Researcher: The target is a dinitrogenase iron-molybdenum cofactor biosynthesis domain-containing protein from Desulfovibrionales, possibly one domain of it: MERRVLITVAKDEIAPRFDLTTEALLLTISDGGEIVLRKSFLLAYASGDELCDLALSRDIGTIVCGGIEDEYYHYLRWKRIDVIDSVMGPVERVVSRLTEGALKAGDILYDRAMETT

The starting nanobody is: EVQLVESGGGLVQAGGSLRLFCAASGFTFSGYQDSWLRQAPGKRREWVAYIPEGGRTNYADSVKDRFTISRDNAKNTVSLQMNSLKPEDTAIYFCARIAFNVVGGSLSQKLYWGQGTQVTVSS

Here is the predicted structure of the unmutated complex.
């Protein structure tokens, strides 16, 4: 069974906030872990409501994001959409972990490099 | 220059409490999302707690109800209050910050790490 996942992104990384996101990446992932569709969506302005609407309209089963307000989190869960929140890292590392079925809320997927110190 | 510096680590007996601090300096961004992580010897780095600029705080199941993350804007610090400590909590604790800017609808961000502080919980 295919899985449809929406990932909130900022360029090459997971966006820090769900409600500050203007770019989302939709993935359709096969049972074998192969990405069969990858499509970017751009919003005209940052809106948590618009992201929730996008997730519903595209039949998304799972959202991957950074920080998310309780109201959006509980709304999505009420709609039976899984939310893997508090994720940090490069999009490609997150996608790799996701296709392996190993992505968890709170994952920080940067290399150990202390590149900013 | 931007810096994150952890402090407050040490040796404590099981059942005790300890408060860690992460001092942030030199940051001039629109907003911040802060985390505490830990790494025990021979183990993978493990997320502990998360506090965004706005939105929900979150905790790893293993520390839920025992640890509390908070931010003091006046002192520019992020804290981790650790209660009911167990030997399994022994690790180097790191703070991490995603600092982000929103300019004309564009979002940019950068990740910063502290050097870590050792917490040792004895039986």

How does it sit?

Modeller: Every structure and outcome here is a computed prediction, with nothing measured experimentally. Numbering is sequential along each chain. The binder's CDR2 lies against target Gly67 and Ile68 and the acidic Asp70 and Asp85. CDR3 covers target Pro16, Leu20 and Met88, CDR1 also reaches Pro16, and the framework rests around target Ile108.

Researcher: What does the binder mutation p.Gly54Asp do?

Modeller: Gly54, in CDR2, hydrogen bonds through its backbone to target Arg17. The mutant is disfavored by the calculation and has no reliable placement. Aspartate might pair with arginine, but the loop may need glycine's backbone freedom.

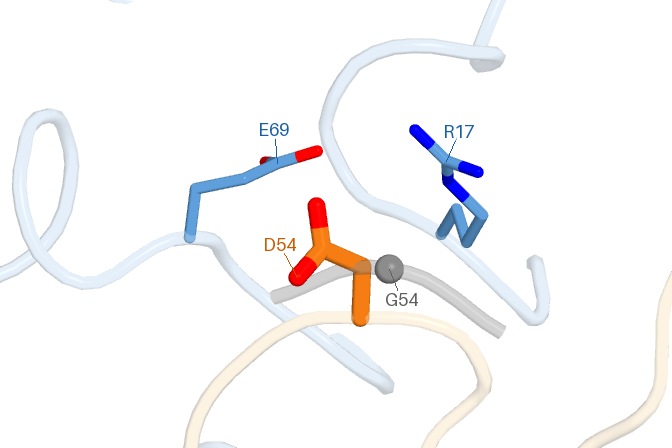
Binder p.Gly54Asp near target Arg17 and Glu69, with the old residue gray, the new one orange and target residues blue. Dashes in these pictures mark polar contacts in a single prediction; only those that persist from model to model count as bonds in the text.

Researcher: And p.Leu107Pro + p.Tyr112His, in CDR3?

Modeller: Leu107 rests against target Ala10 and Pro16, while Tyr112 grazes target Thr116. The pair is a predicted loss, with an uncertain pose. Proline could distort the loop, but neither mutation can be blamed alone.

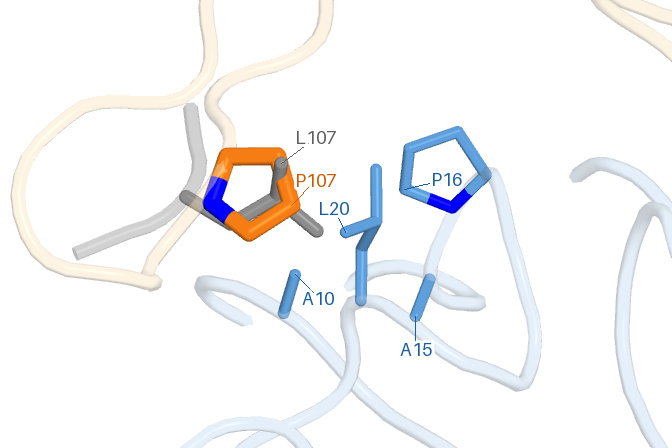
Binder p.Leu107Pro with target Ala10, Ala15, Pro16 and Leu20.

Researcher: What about p.Asn58His?

Modeller: Asn58, in CDR2, hydrogen bonds to target Asp85. Histidine is predicted to be deleterious, and no dependable complex emerges. Its bulkier ring probably cannot put a donor where the amide does.

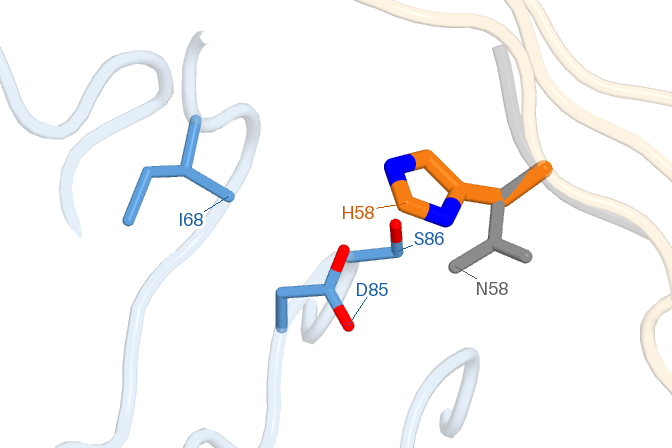
Binder p.Asn58His, laid onto the parent's pose, with target Ile68, Asp85 and Ser86.

Researcher: How does p.Gln109Lys fare?

Modeller: Gln109, in CDR3, hydrogen bonds to target Glu13 and the Ile14 backbone, and touches Pro16. Lysine is disfavored, leaving the pose unresolved. Its charge complements the glutamate, but the site may need an amide, which both donates and accepts hydrogen bonds.

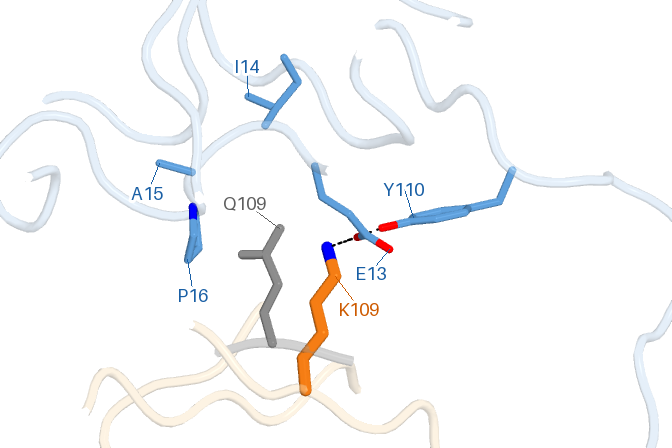
Binder p.Gln109Lys with target Glu13, Ile14 and Pro16.

Researcher: And p.Val102Ile?

Modeller: Val102, in CDR3, only brushes target Leu20. The mutation is predicted to be neutral, so the starting design remains the parent sequence. Isoleucine makes fuller contact with that leucine, apparently to little effect.

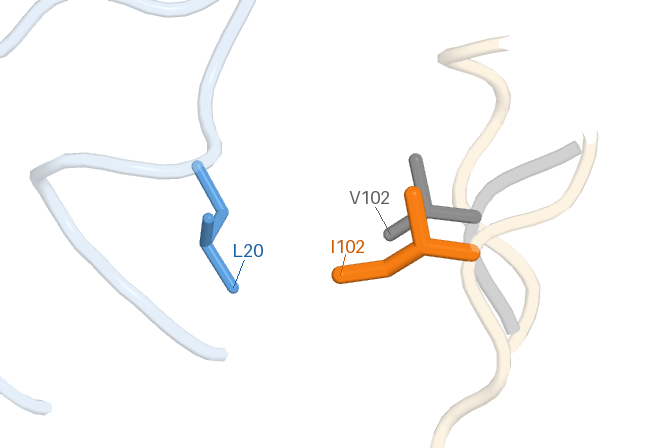
Binder p.Val102Ile beside target Leu20.

Researcher: What happens with p.Leu107Ile + p.Leu111Val?

Modeller: In CDR3, Leu107 meets target Ala10 and Pro16, and Leu111 meets target Tyr110. The pair gives a large predicted gain and becomes the parent sequence. Both positions keep their partners, and Ile107 adds target Leu20. Binder Arg45 gains a salt bridge to target Glu115, and binder Trp113 a hydrogen bond to the target Asp111 backbone. Beta-branched side chains may steady the loop, though their separate contributions are unknown.

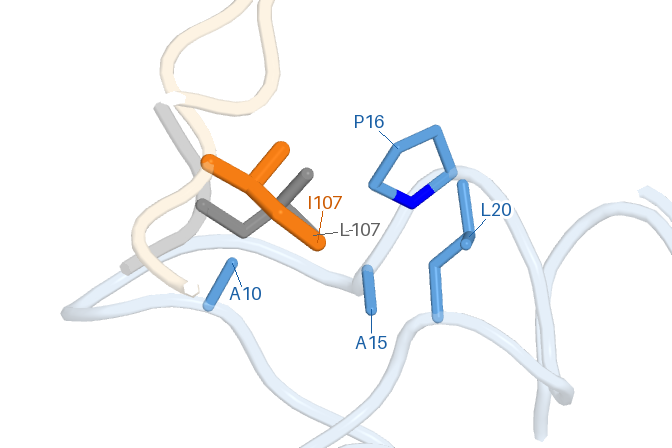
Binder p.Leu107Ile with target Ala10, Ala15, Pro16 and Leu20.

Researcher: What about p.Pro52Leu?

Modeller: Pro52, in CDR2, lightly touches target Gly67. Leucine is a predicted loss. It spreads across target Gly67, Ile68 and Glu69, and binder Tyr50 gains a hydrogen bond to target Asp85, but binder Gln33 and Tyr50 lose their bonds to the target backbone. The extra bulk seems to displace well-positioned neighbors.

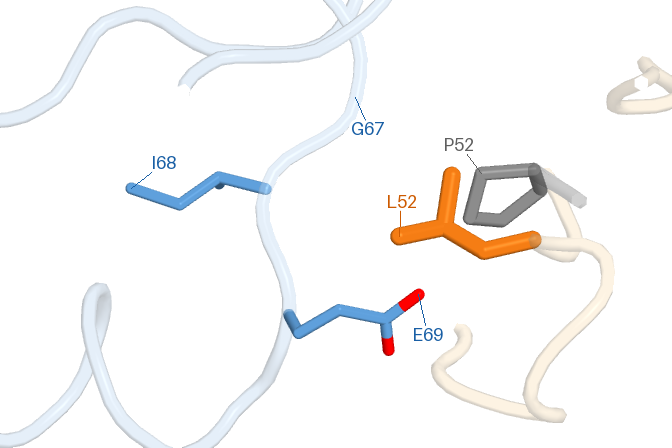
Binder p.Pro52Leu with target Gly67, Ile68 and Glu69.

Researcher: And p.Tyr50Leu, also in CDR2?

Modeller: Tyr50 lies against target Gly67 and Ser86 and hydrogen bonds to that glycine's backbone. The mutant is strongly disfavored by the calculation, with no trustworthy pose. Leucine lacks both the flat ring and the hydroxyl, which probably suit this exposed backbone.

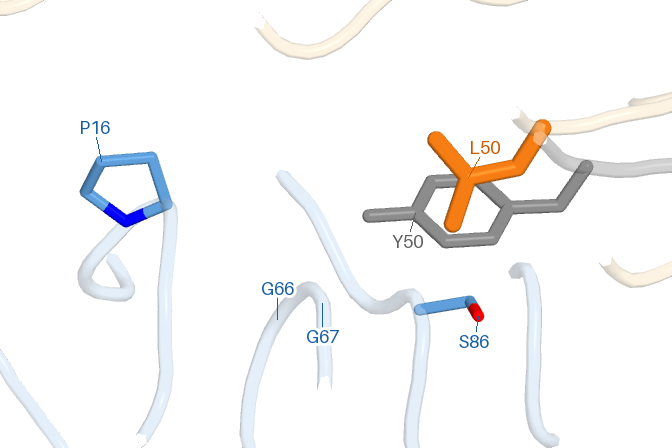
Binder p.Tyr50Leu with target Pro16, Gly66, Gly67 and Ser86.

Researcher: What does p.Ile98Leu do?

Modeller: Ile98, in CDR3, contacts target Met88 and Tyr110. Leucine is strongly favored and joins the parent sequence. It retains only the methionine contact, while binder Arg45 loses its bonds to target Tyr110 and Glu115, and binder Ile107 leaves target Leu20. The contacts do not explain the gain; perhaps leucine's shape fits with less strain.

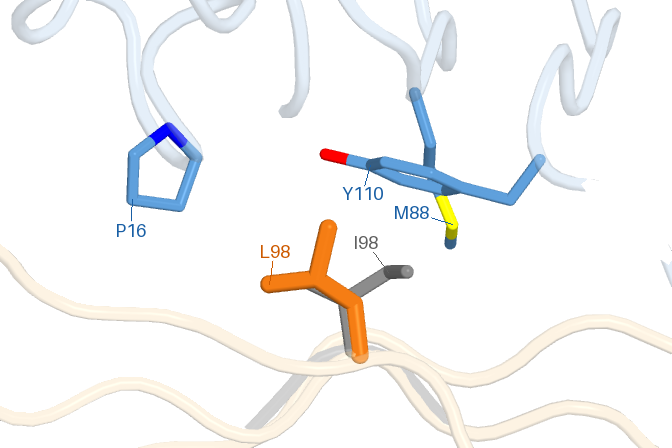
Binder p.Ile98Leu with target Pro16, Met88 and Tyr110.

Researcher: How about p.Gln109Leu?

Modeller: Gln109 still hydrogen bonds to target Glu13 and the Ile14 backbone. Leucine is predicted to be deleterious. It touches the glutamate but forms neither bond. Together with the lysine mutant, this suggests that the amide itself matters.

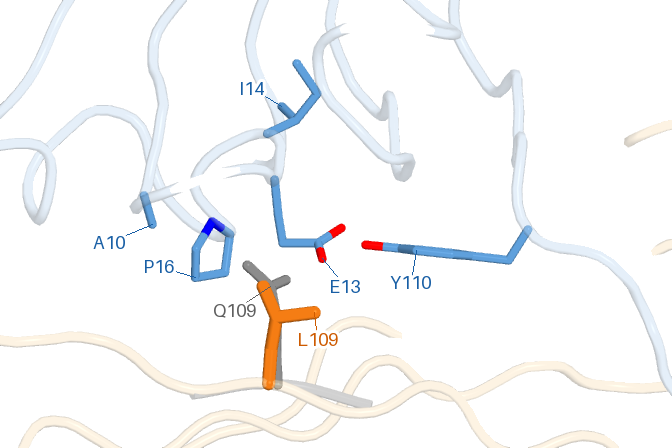
Binder p.Gln109Leu with target Glu13, Ile14 and Pro16.

Researcher: And p.Gly55Asp?

Modeller: Gly55, in CDR2, skims target Ile68 and Glu69. The calculation disfavors aspartate. It hydrogen bonds to the target Asp70 backbone but brings two negative charges together, and binder Arg56 loses its backbone bond to target Ile68. Repulsion and a shifted loop likely outweigh the new bond.

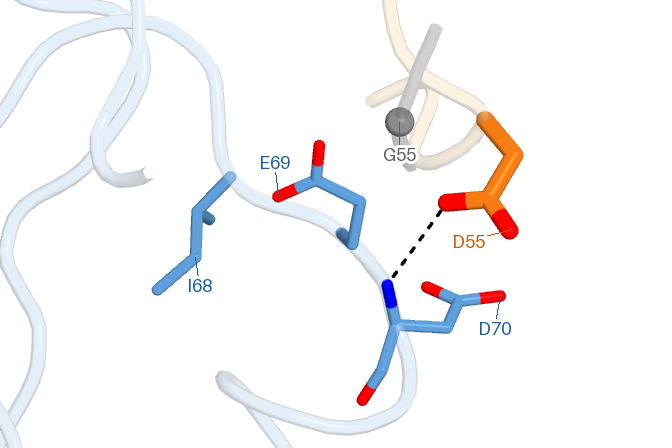
Binder p.Gly55Asp with target Ile68, Glu69 and Asp70.

Researcher: What happens with p.Leu98Asp?

Modeller: Leu98 sits against target Met88. The result is a large predicted loss. Aspartate still touches the methionine, but the framework loses contacts with target Ile108 and Arg112. Stripping water from a charge beside a nonpolar side chain is probably costly.

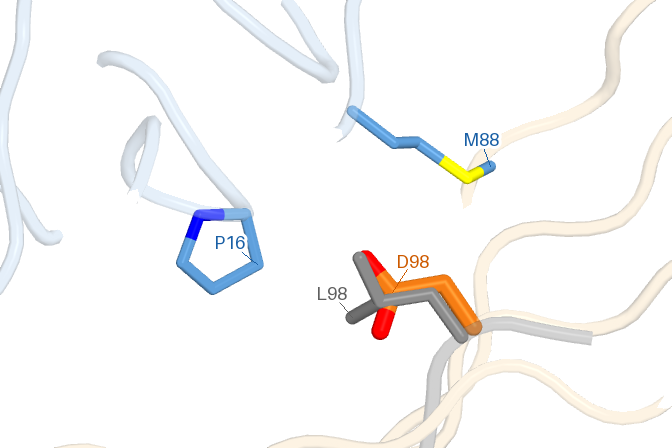
Binder p.Leu98Asp with target Pro16 and Met88.

Researcher: And p.Phe100Lys?

Modeller: Phe100, in CDR3, covers target Pro16 and Leu20. Lysine is predicted to be strongly deleterious, and the binder cannot be placed with confidence. A flexible, charged chain likely covers this nonpolar patch poorly, and nearby target Arg17 may repel it.

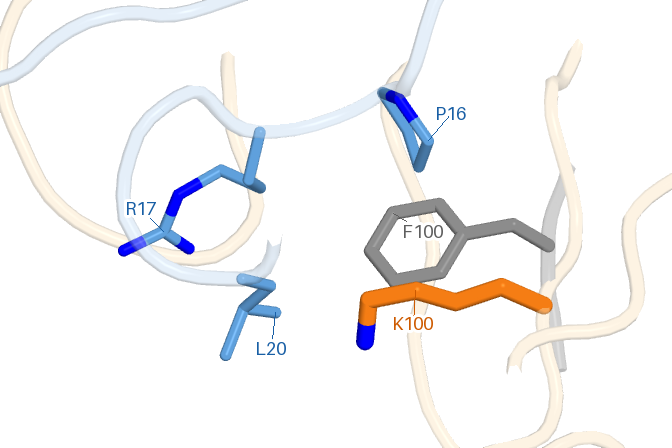
Binder p.Phe100Lys with target Pro16, Arg17 and Leu20.

Researcher: How does p.Arg56Tyr + p.Ile107Val fare?

Modeller: Arg56, in CDR2, forms salt bridges with target Asp70 and Asp85, lies along Ile68 and Tyr73, and shares a backbone hydrogen bond with Ile68. Binder Ile107 touches target Ala10 and Pro16. The pair is strongly disfavored and yields no credible pose. Losing the salt bridges is a plausible cause, although the smaller valine may contribute.

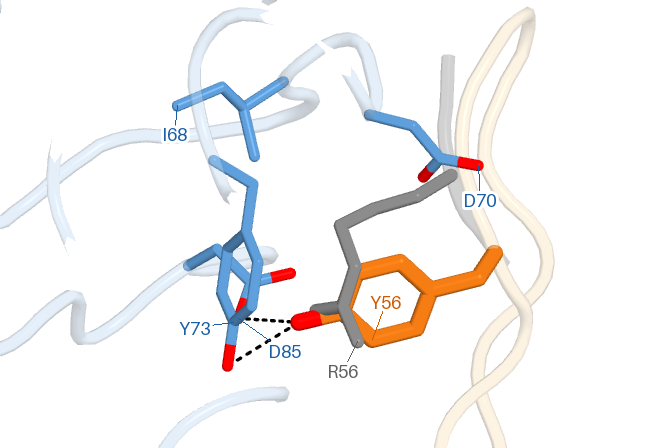
Binder p.Arg56Tyr with target Ile68, Asp70, Tyr73 and Asp85.

Researcher: What about p.Gln33Phe?

Modeller: Gln33, in CDR1, hydrogen bonds to the target Pro16 backbone. Phenylalanine brings a large predicted loss. It trades that bond for contact with target Gly66, Gly67, Ser86 and Met88, while binder Tyr50 leaves target Gly67 and Met88 and bonds to Asp85 and Ser86. The new ring appears to crowd the tyrosine out.

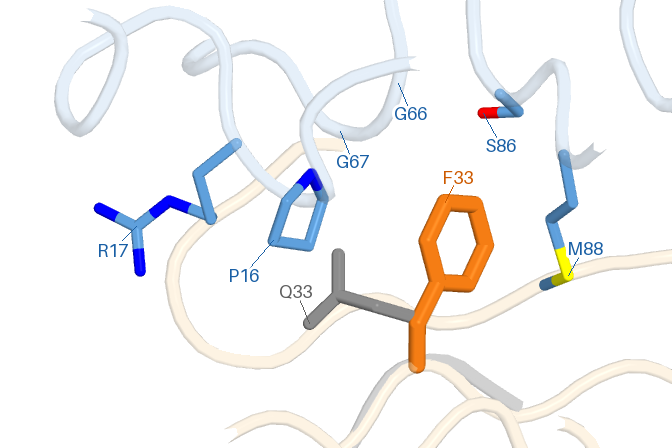
Binder p.Gln33Phe with target Pro16, Gly66, Gly67, Ser86 and Met88.

Researcher: And p.Phe100Tyr?

Modeller: Phe100 rests on target Pro16 and Leu20. Tyrosine is predicted to be beneficial and is carried forward. It keeps both contacts, and also touches and hydrogen bonds to target Arg17, while binder Ile107 regains target Leu20. The ring probably preserves the nonpolar cover as the hydroxyl serves the patch's polar edge.

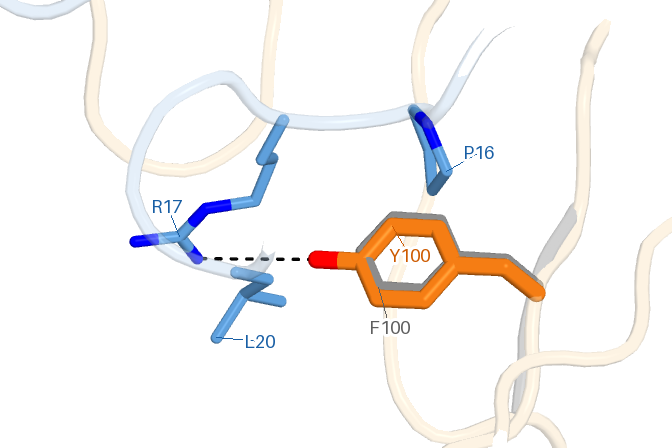
Binder p.Phe100Tyr with target Pro16, Arg17 and Leu20.

Researcher: Which design comes out best overall?

Modeller: The one carrying p.Ile98Leu + p.Phe100Tyr + p.Leu107Ile + p.Leu111Val, a large predicted gain over the start, with a confidently modelled interface: EVQLVESGGGLVQAGGSLRLFCAASGFTFSGYQDSWLRQAPGKRREWVAYIPEGGRTNYADSVKDRFTISRDNAKNTVSLQMNSLKPEDTAIYFCARLAYNVVGGSISQKVYWGQGTQVTVSS

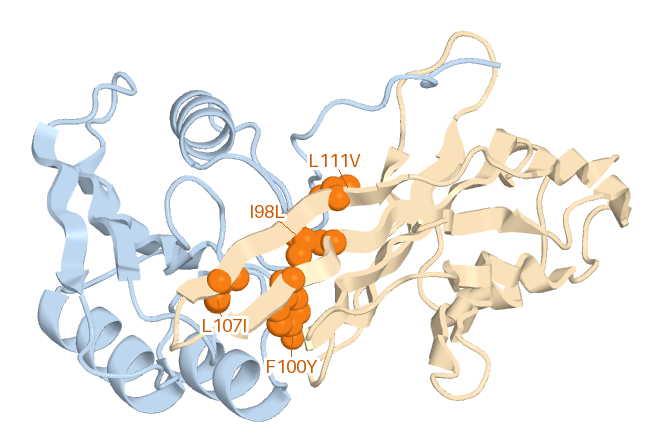
The final complex, with the target pale blue, the binder pale orange and side chains that differ from the start as orange spheres.

Researcher: What does this target want from a binder?

Modeller: In CDR3, the predictions favor closely fitted, largely nonpolar side chains: Leu98 against target Met88, Tyr100 over target Pro16 and Leu20 with a bond to Arg17, and Ile107 and Val111 as a pair.

Around them, they favor keeping the binder's polar anchors. Gln33, Tyr50 and Gln109 bond to the target backbone at Pro16, Gly67 and Ile14, respectively. Binder Asn58 bonds to target Asp85, and binder Arg56 bridges target Asp70 and Asp85, though its role is not isolated. CDR2 fares best retaining Pro52, Gly54 and Gly55.

They disfavor charges on the nonpolar patch, aspartate in place of those glycines, and bulk that adds contact at the expense of hydrogen bonds to the target backbone.